Mutating a nanobody against a peptidyl-prolyl cis-trans isomerase

The nanobody covers a patch of strands, neighbouring loops and a short helical stretch on a peptidyl-prolyl cis-trans isomerase from Gammaproteobacteria. On this surface, a cluster of hydrophobic side chains lies beside polar and charged ones.

Target sequence: MIRFETSHGAFVVELFPKEAPITVENFQRYVDDGHFDGTIFHRIVPGFVIQGGGFTADFVNKRTRAPISNEAQNGLKNLRGTLSMARTSDINSATSQFFVNLADNAFLDHGPRDFGYAVFGRSPYGC

Starting nanobody: QVQLVESGGGLVQPGRSLRLSCAASGYTFPRGYEAWYRQAPGKQRELVASIIIGRSPIYADSVKGRFTISRDNGKNTVYLQMNSLKPEDTAVYYCNVGLLEYWGQGTQVTVSS

Predicted starting complex, target first:
């Protein structure tokens, strides 16, 4: 369990290290480094996702480590309340940015038309 | 390599209309999420409109009833029809597709008398 303190309240994350070992290790390292301190949710799409973990309030993109392999094939679905890694069009480009699913977003799952977005945790409380 | 090219902006008087276009390459519609955002000077980028697969389009309250988002899958293009433009709509408009962390160059819309 990881607790985030935000300007809009606290929010707790359960991680899935068995299903997403690379992603969880990467996320934990950013947490341990204090990387998320001062970051905002810079993309908010009501009823769909909220995304953060990369930009400060003055829109400075924080430095990141090398990108990680995409674990979207892990069998976890982008269900409401889950956390997934944001990325560019390169499927192996995720670094620190993540989003919270505000609904069941099946089109983000791994499949034949899109490699998808790697689910690595959930917020059992903030749904 | 995804590329997004926004066009259709310009300087217009209040009450006029514009249609913005976003041509995508390296990415084939539909993919479940297409959106327009805008950023006014000194403000954060904000959602204007989005298409989410299986759902009704979403609009910011400030543009409801005036703006319409649409998509032409054959042309790989997403549109924003902007009617009854107001000075408050002045901003750089950006499209986004597939929830990718990739933004086009944007197109400037200026509404002024």

All structures here are computational predictions, and the outcomes come from scoring their binding interfaces, not from measurement. Numbering runs sequentially along each chain rather than by an antibody scheme. Target residues are always labelled as such, and all others belong to the binder.

At the start, CDR3 places L99 among target F48, V49, F99 and L108, while E101 forms a salt bridge with target R43. CDR1 and CDR2 cover target V45, F48 and F107. Each step mutates the running best, which is initially this design.

Step 1. R31N in CDR1 with N96P in CDR3 ranks far lower than the start. Beforehand, R31 forms a salt bridge with target D114 and N96 hydrogen bonds to target R43. The mutant cannot be placed reliably, so its contacts are unknown. Losing those polar links, or straining the backbone with proline, could be responsible.

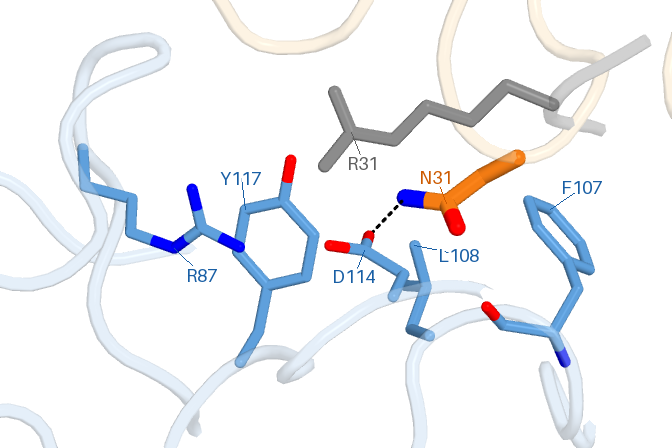
R31N near target R87, F107 and D114, with the old side chain in gray, the new one in orange and target residues in blue. In every panel, a dashed line is a polar contact in that particular model; the text follows the consensus of the predictions, so the two can differ.

Step 2. G32T in CDR1 and L99G in CDR3 together rank far worse. G32 only grazes target F107, but L99 sits in the hydrophobic cluster and bonds through its backbone to target R43. No trustworthy pose emerges for the mutant. Glycine plausibly empties that site and loosens the loop, although threonine may contribute too.

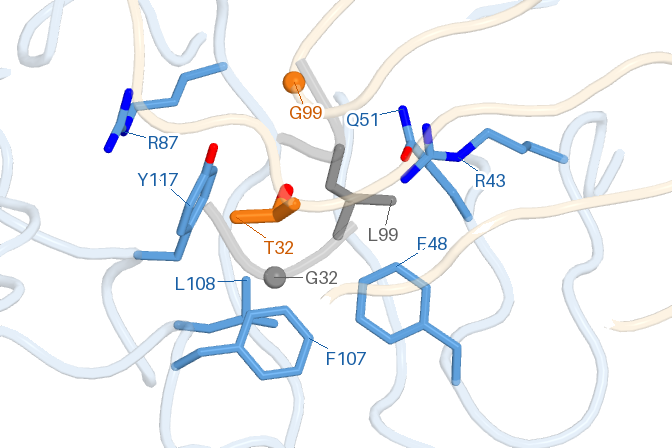
L99G and G32T with target R43, F48, F107 and L108.

Step 3. With R31W and E101S, the design ranks lower. W31 rests against target D114 but cannot pair with its charge. S101 still bonds to the backbone of target R87, yet gives up the salt bridge to target R43 and the hydrogen bonds to target H42 and Q51. A short, neutral serine seems a poor substitute for glutamate here, though either mutation could carry the cost.

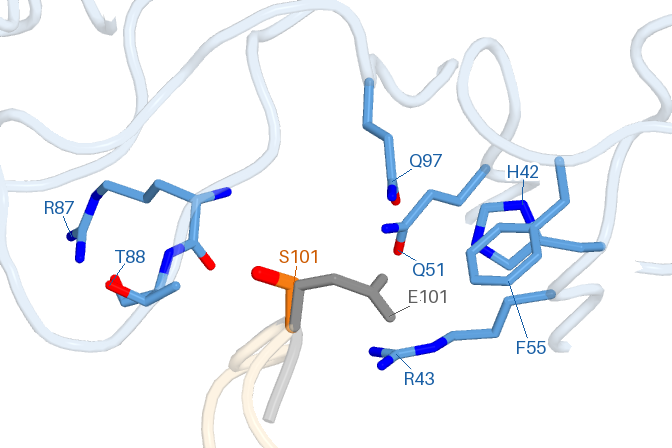
E101S beside target H42, R43, Q51 and R87.

Step 4. F29Y and R31P, both in CDR1, rank about level with the start, which remains the running best. Neither residue at 29 holds a lasting target contact. Proline removes the salt bridge to target D114, while T28 picks up target R113 and Y33 meets target F107. That bridge appears dispensable, or at least replaceable.

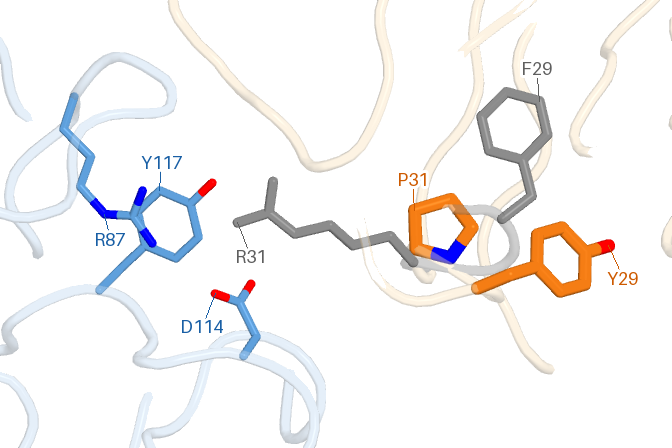
R31P and F29Y with target R87, D114 and Y117.

Step 5. Pairing I58L in CDR2 with N96I ranks worse. Position 58 just brushes target P46 either way. Isoleucine at 96 cannot make asparagine's hydrogen bond to target R43, and L99 trades packing against target R43 and V49 for target Y117. The contacts suggest that a nonpolar residue at 96 unsettles CDR3.

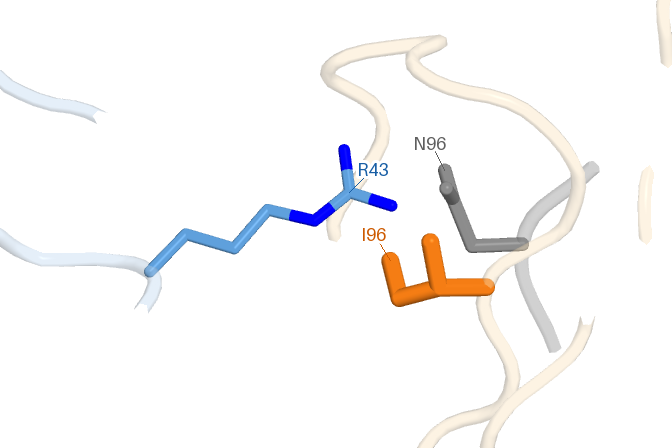
N96I next to target R43.

Step 6. I58Y with L99F ranks higher and becomes the running best. Y58 now lies against target P46, and tyrosine rings often stack well on proline. The binder's F99 packs against target R43, F48, V49 and F99, though without leucine's backbone bond or its contact with target L108. Larger aromatic surfaces may fill both sites better, but their contributions cannot be separated.

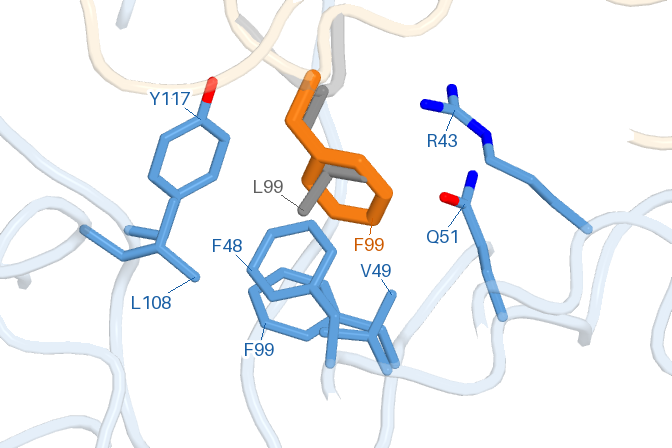
L99F among target R43, F48, V49, F99 and L108.

Step 7. Adding G32V and the CDR3 mutation L100F ranks better, and both are carried forward. Valine supplies a hydrophobic side chain against target F107, where glycine has none. F100 spans target T88 and S89, whereas leucine in the preceding design covers only the latter. The backbone bond to target R43 passes from position 100 to 99, and R31 loses its salt bridge. Broader packing probably outweighs that loss.

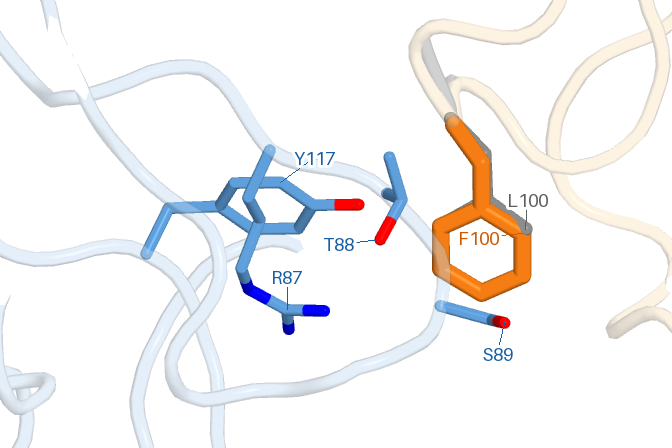
L100F alongside target R87, T88, S89 and Y117.

Step 8. Y27N in CDR1 plus F100E ranks far lower than the running best. Y27 and F100 both lean on target S89, which N27 scarcely reaches. E100 keeps contact with target T88 and hydrogen bonds to target R43 and S89, but these polar links apparently do not make up for the missing rings.

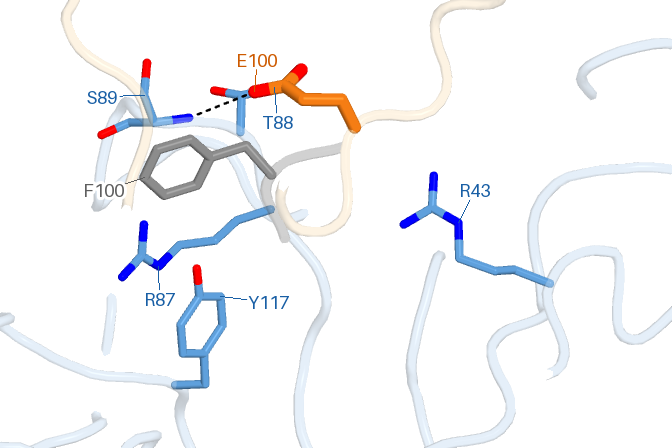
F100E with target R43, T88, S89 and Y117.

Step 9. On its own, F100D ranks far worse. Aspartate touches target T88 and gains a backbone bond to target R43, but no longer covers target S89. Y27 also leaves target S89, and Y37 and the binder's F99 stop packing against target R43. This isolates position 100, where the ring seems to support neighbouring contacts in a way that a small carboxylate cannot.

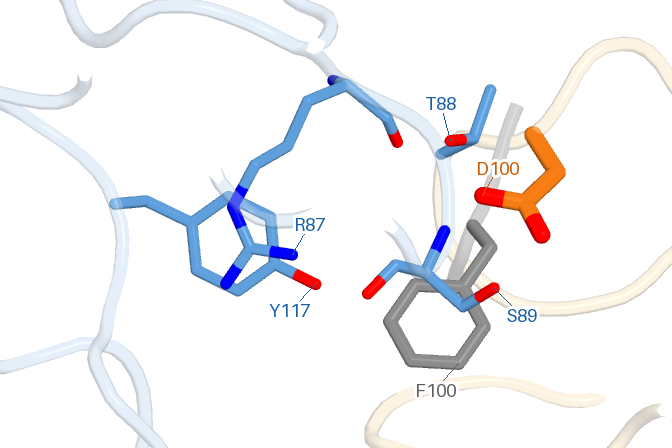
F100D near target R87, T88, S89 and Y117.

Step 10. The combination of Y33F in CDR1 and Y102K in CDR3 ranks lower. F33 preserves the packing against target V45 and F48. Y102 lies on target T88 and S89 and hydrogen bonds to the latter, whereas lysine finds no stable partner. Framework W103 also loses target F55. Position 102 is the likelier cause.

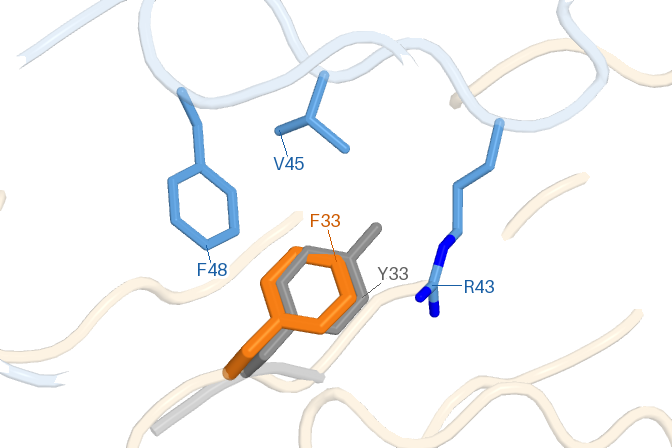
Y33F beside target R43, V45 and F48.

Step 11. N96Q together with E101W ranks far worse. Glutamine retains the hydrogen bond to target R43. Tryptophan rests against target H42, R43 and F55, but forfeits glutamate's salt bridge and its hydrogen bonds to target H42, Q51 and R87. Bulk appears unable to replace matched charge and hydrogen bonding in this polar site.

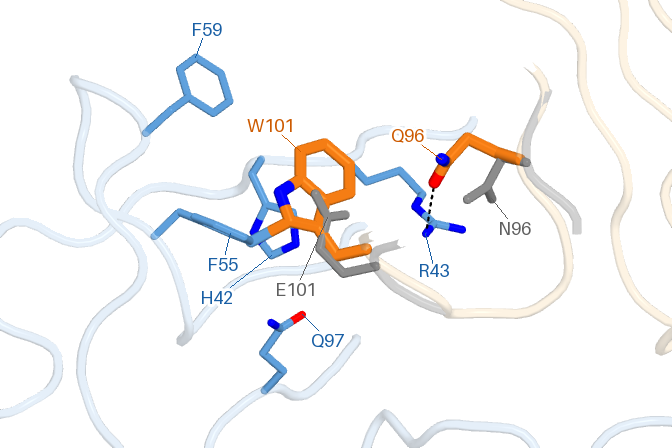
E101W and N96Q near target H42, R43 and F55, with the old binder overlaid on the new pose.

Step 12. F99L and F100L, which restore the original leucines, rank far lower. L99 stays in the hydrophobic cluster but misses target V49 and Y117, and L100 lets go of target T88. E101 also loses its backbone bond to target R87. Hydrophobic character alone seems insufficient at this pair, with ring size or shape likely adding something.

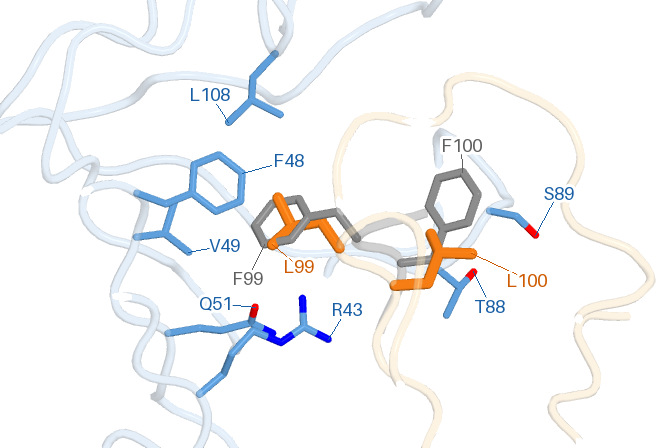
F99L and F100L with target F48, V49, T88 and S89.

Step 13. With V32Y and F99E, the design ranks far worse. Tyrosine maintains contact with target F107. E99 abandons the hydrophobic cluster and, despite a hydrogen bond to target Y117, sits near the like charge of target D114. The E101 salt bridge disappears as well. Lost burial and charge repulsion are plausible causes.

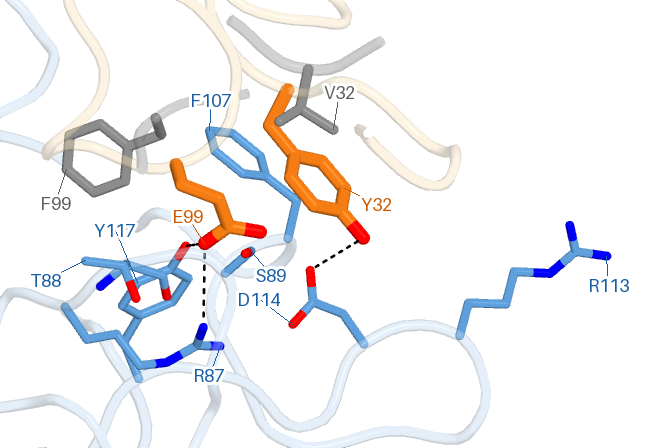
F99E and V32Y with target T88, F107, D114 and Y117.

Step 14. V32Y combined with F100R ranks far lower. Y32 makes richer contacts than valine, packing against target F107, L108 and D114 and adding hydrogen bonds. R100, however, leaves target T88 and S89 and only skims target R43 and R87, both positive like itself. Losing the ring at 100 may dominate, although Y32 is not tested alone.

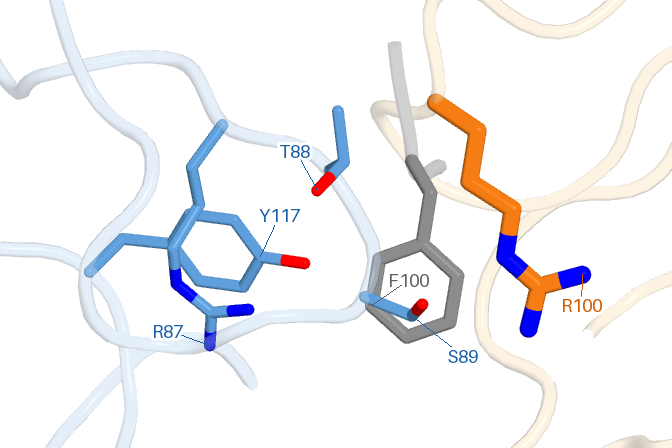
F100R near target R87, T88, S89 and Y117.

Step 15. Introducing F99S and Y102H ranks far worse. Serine drops out of the hydrophobic cluster, and histidine keeps only a faint contact with target T88 in place of tyrosine's packing and hydrogen bonds. E101 loses its links to target H42 and R43. As in step 13, a polar residue at 99 accompanies disruption at 101, suggesting that the buried ring helps position the loop.

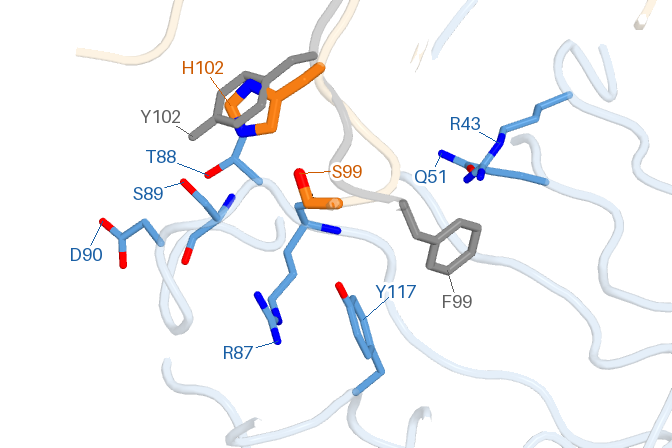
F99S and Y102H with target R43, T88, S89 and Y117.

Step 16. On its own, N96Q ranks higher and joins the running best. Both amides hydrogen bond to target R43. With the longer one, W103 also packs against that arginine and the F100 backbone bonds to target Y117, while Y27 and Y102 shed contacts around target T88 and S89. The extra reach may let CDR3 settle more favorably. This also points to E101W as the damaging mutation in step 11.

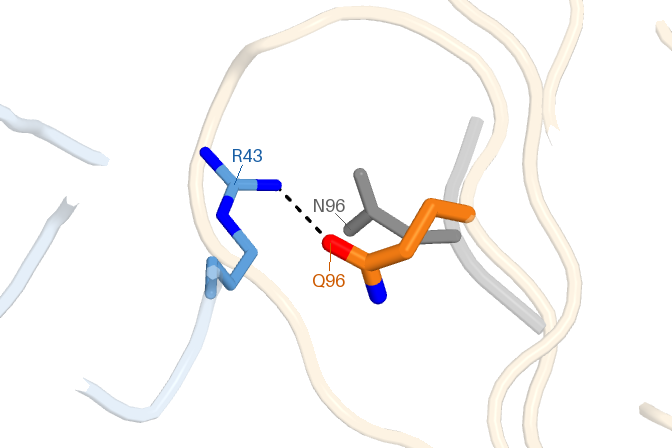
N96Q next to target R43.

Step 17. V32G and F99L, both returns to starting residues, rank far lower. Glycine all but loses target F107. Leucine remains in the hydrophobic cluster but gives up the packing and backbone bond to target R43, and F100 loses its bond to target Y117. R31 regains its salt bridge to target D114, which apparently cannot offset the reduced packing.

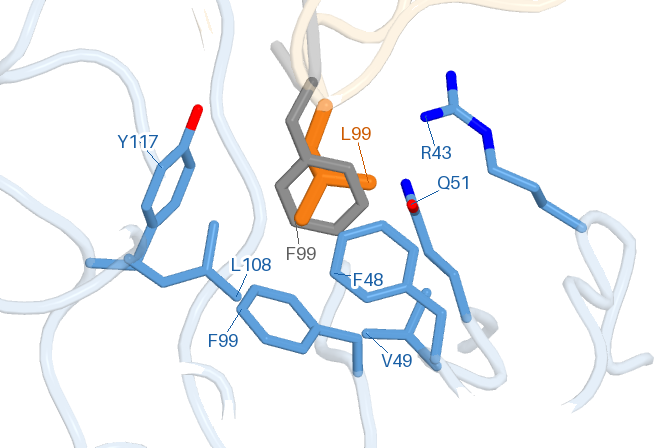
F99L among target R43, F48, V49, F99 and L108.

The best design overall is that of step 16, carrying G32V, I58Y, N96Q, L99F and L100F. It ranks far higher than the start, and its interface is predicted with confidence.

Final nanobody: QVQLVESGGGLVQPGRSLRLSCAASGYTFPRVYEAWYRQAPGKQRELVASIIIGRSPYYADSVKGRFTISRDNGKNTVYLQMNSLKPEDTAVYYCQVGFFEYWGQGTQVTVSS

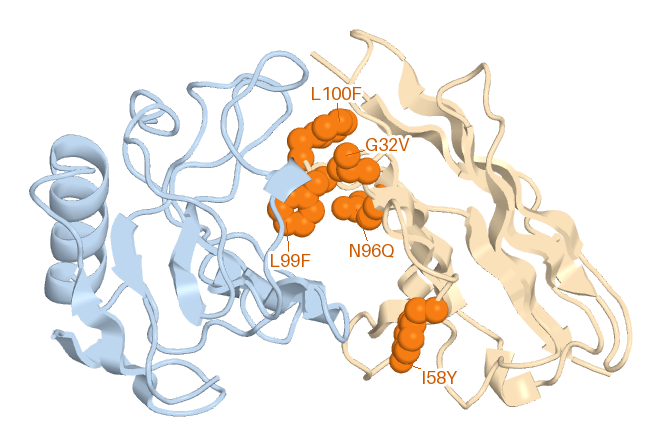
The whole final complex, with the target in pale blue, the binder in pale orange and side chains that differ from the start as orange spheres.

Against this target, the predictions favor an interface carried by CDR3. Position 99 does best with phenylalanine, set among target F48, V49, F99 and L108, and position 100 with another phenylalanine across target T88 and S89. Beside these rings, glutamate at 101 matches the polar site formed by target H42, R43 and Q51. Position 96 favors an amide that can hydrogen bond to target R43, with glutamine ahead of asparagine.

Around that core, the favored design has valine at 32 against target F107 and tyrosine at 58 against target P46, though each arrives with a CDR3 mutation and its own share is unknown. Y33, I52 and I53 extend the hydrophobic cover, while framework Y37 and W103 lie against target R43.

The predictions argue against charged residues at 100, tiny or polar ones at 99, and leucine at both together. Designs also rank lower when they replace E101 or Y102, or put proline or isoleucine at 96, although that evidence comes from paired mutations. The R31 salt bridge looks optional, and extra hydrogen bonds do not appear to repay the loss of the central aromatic packing.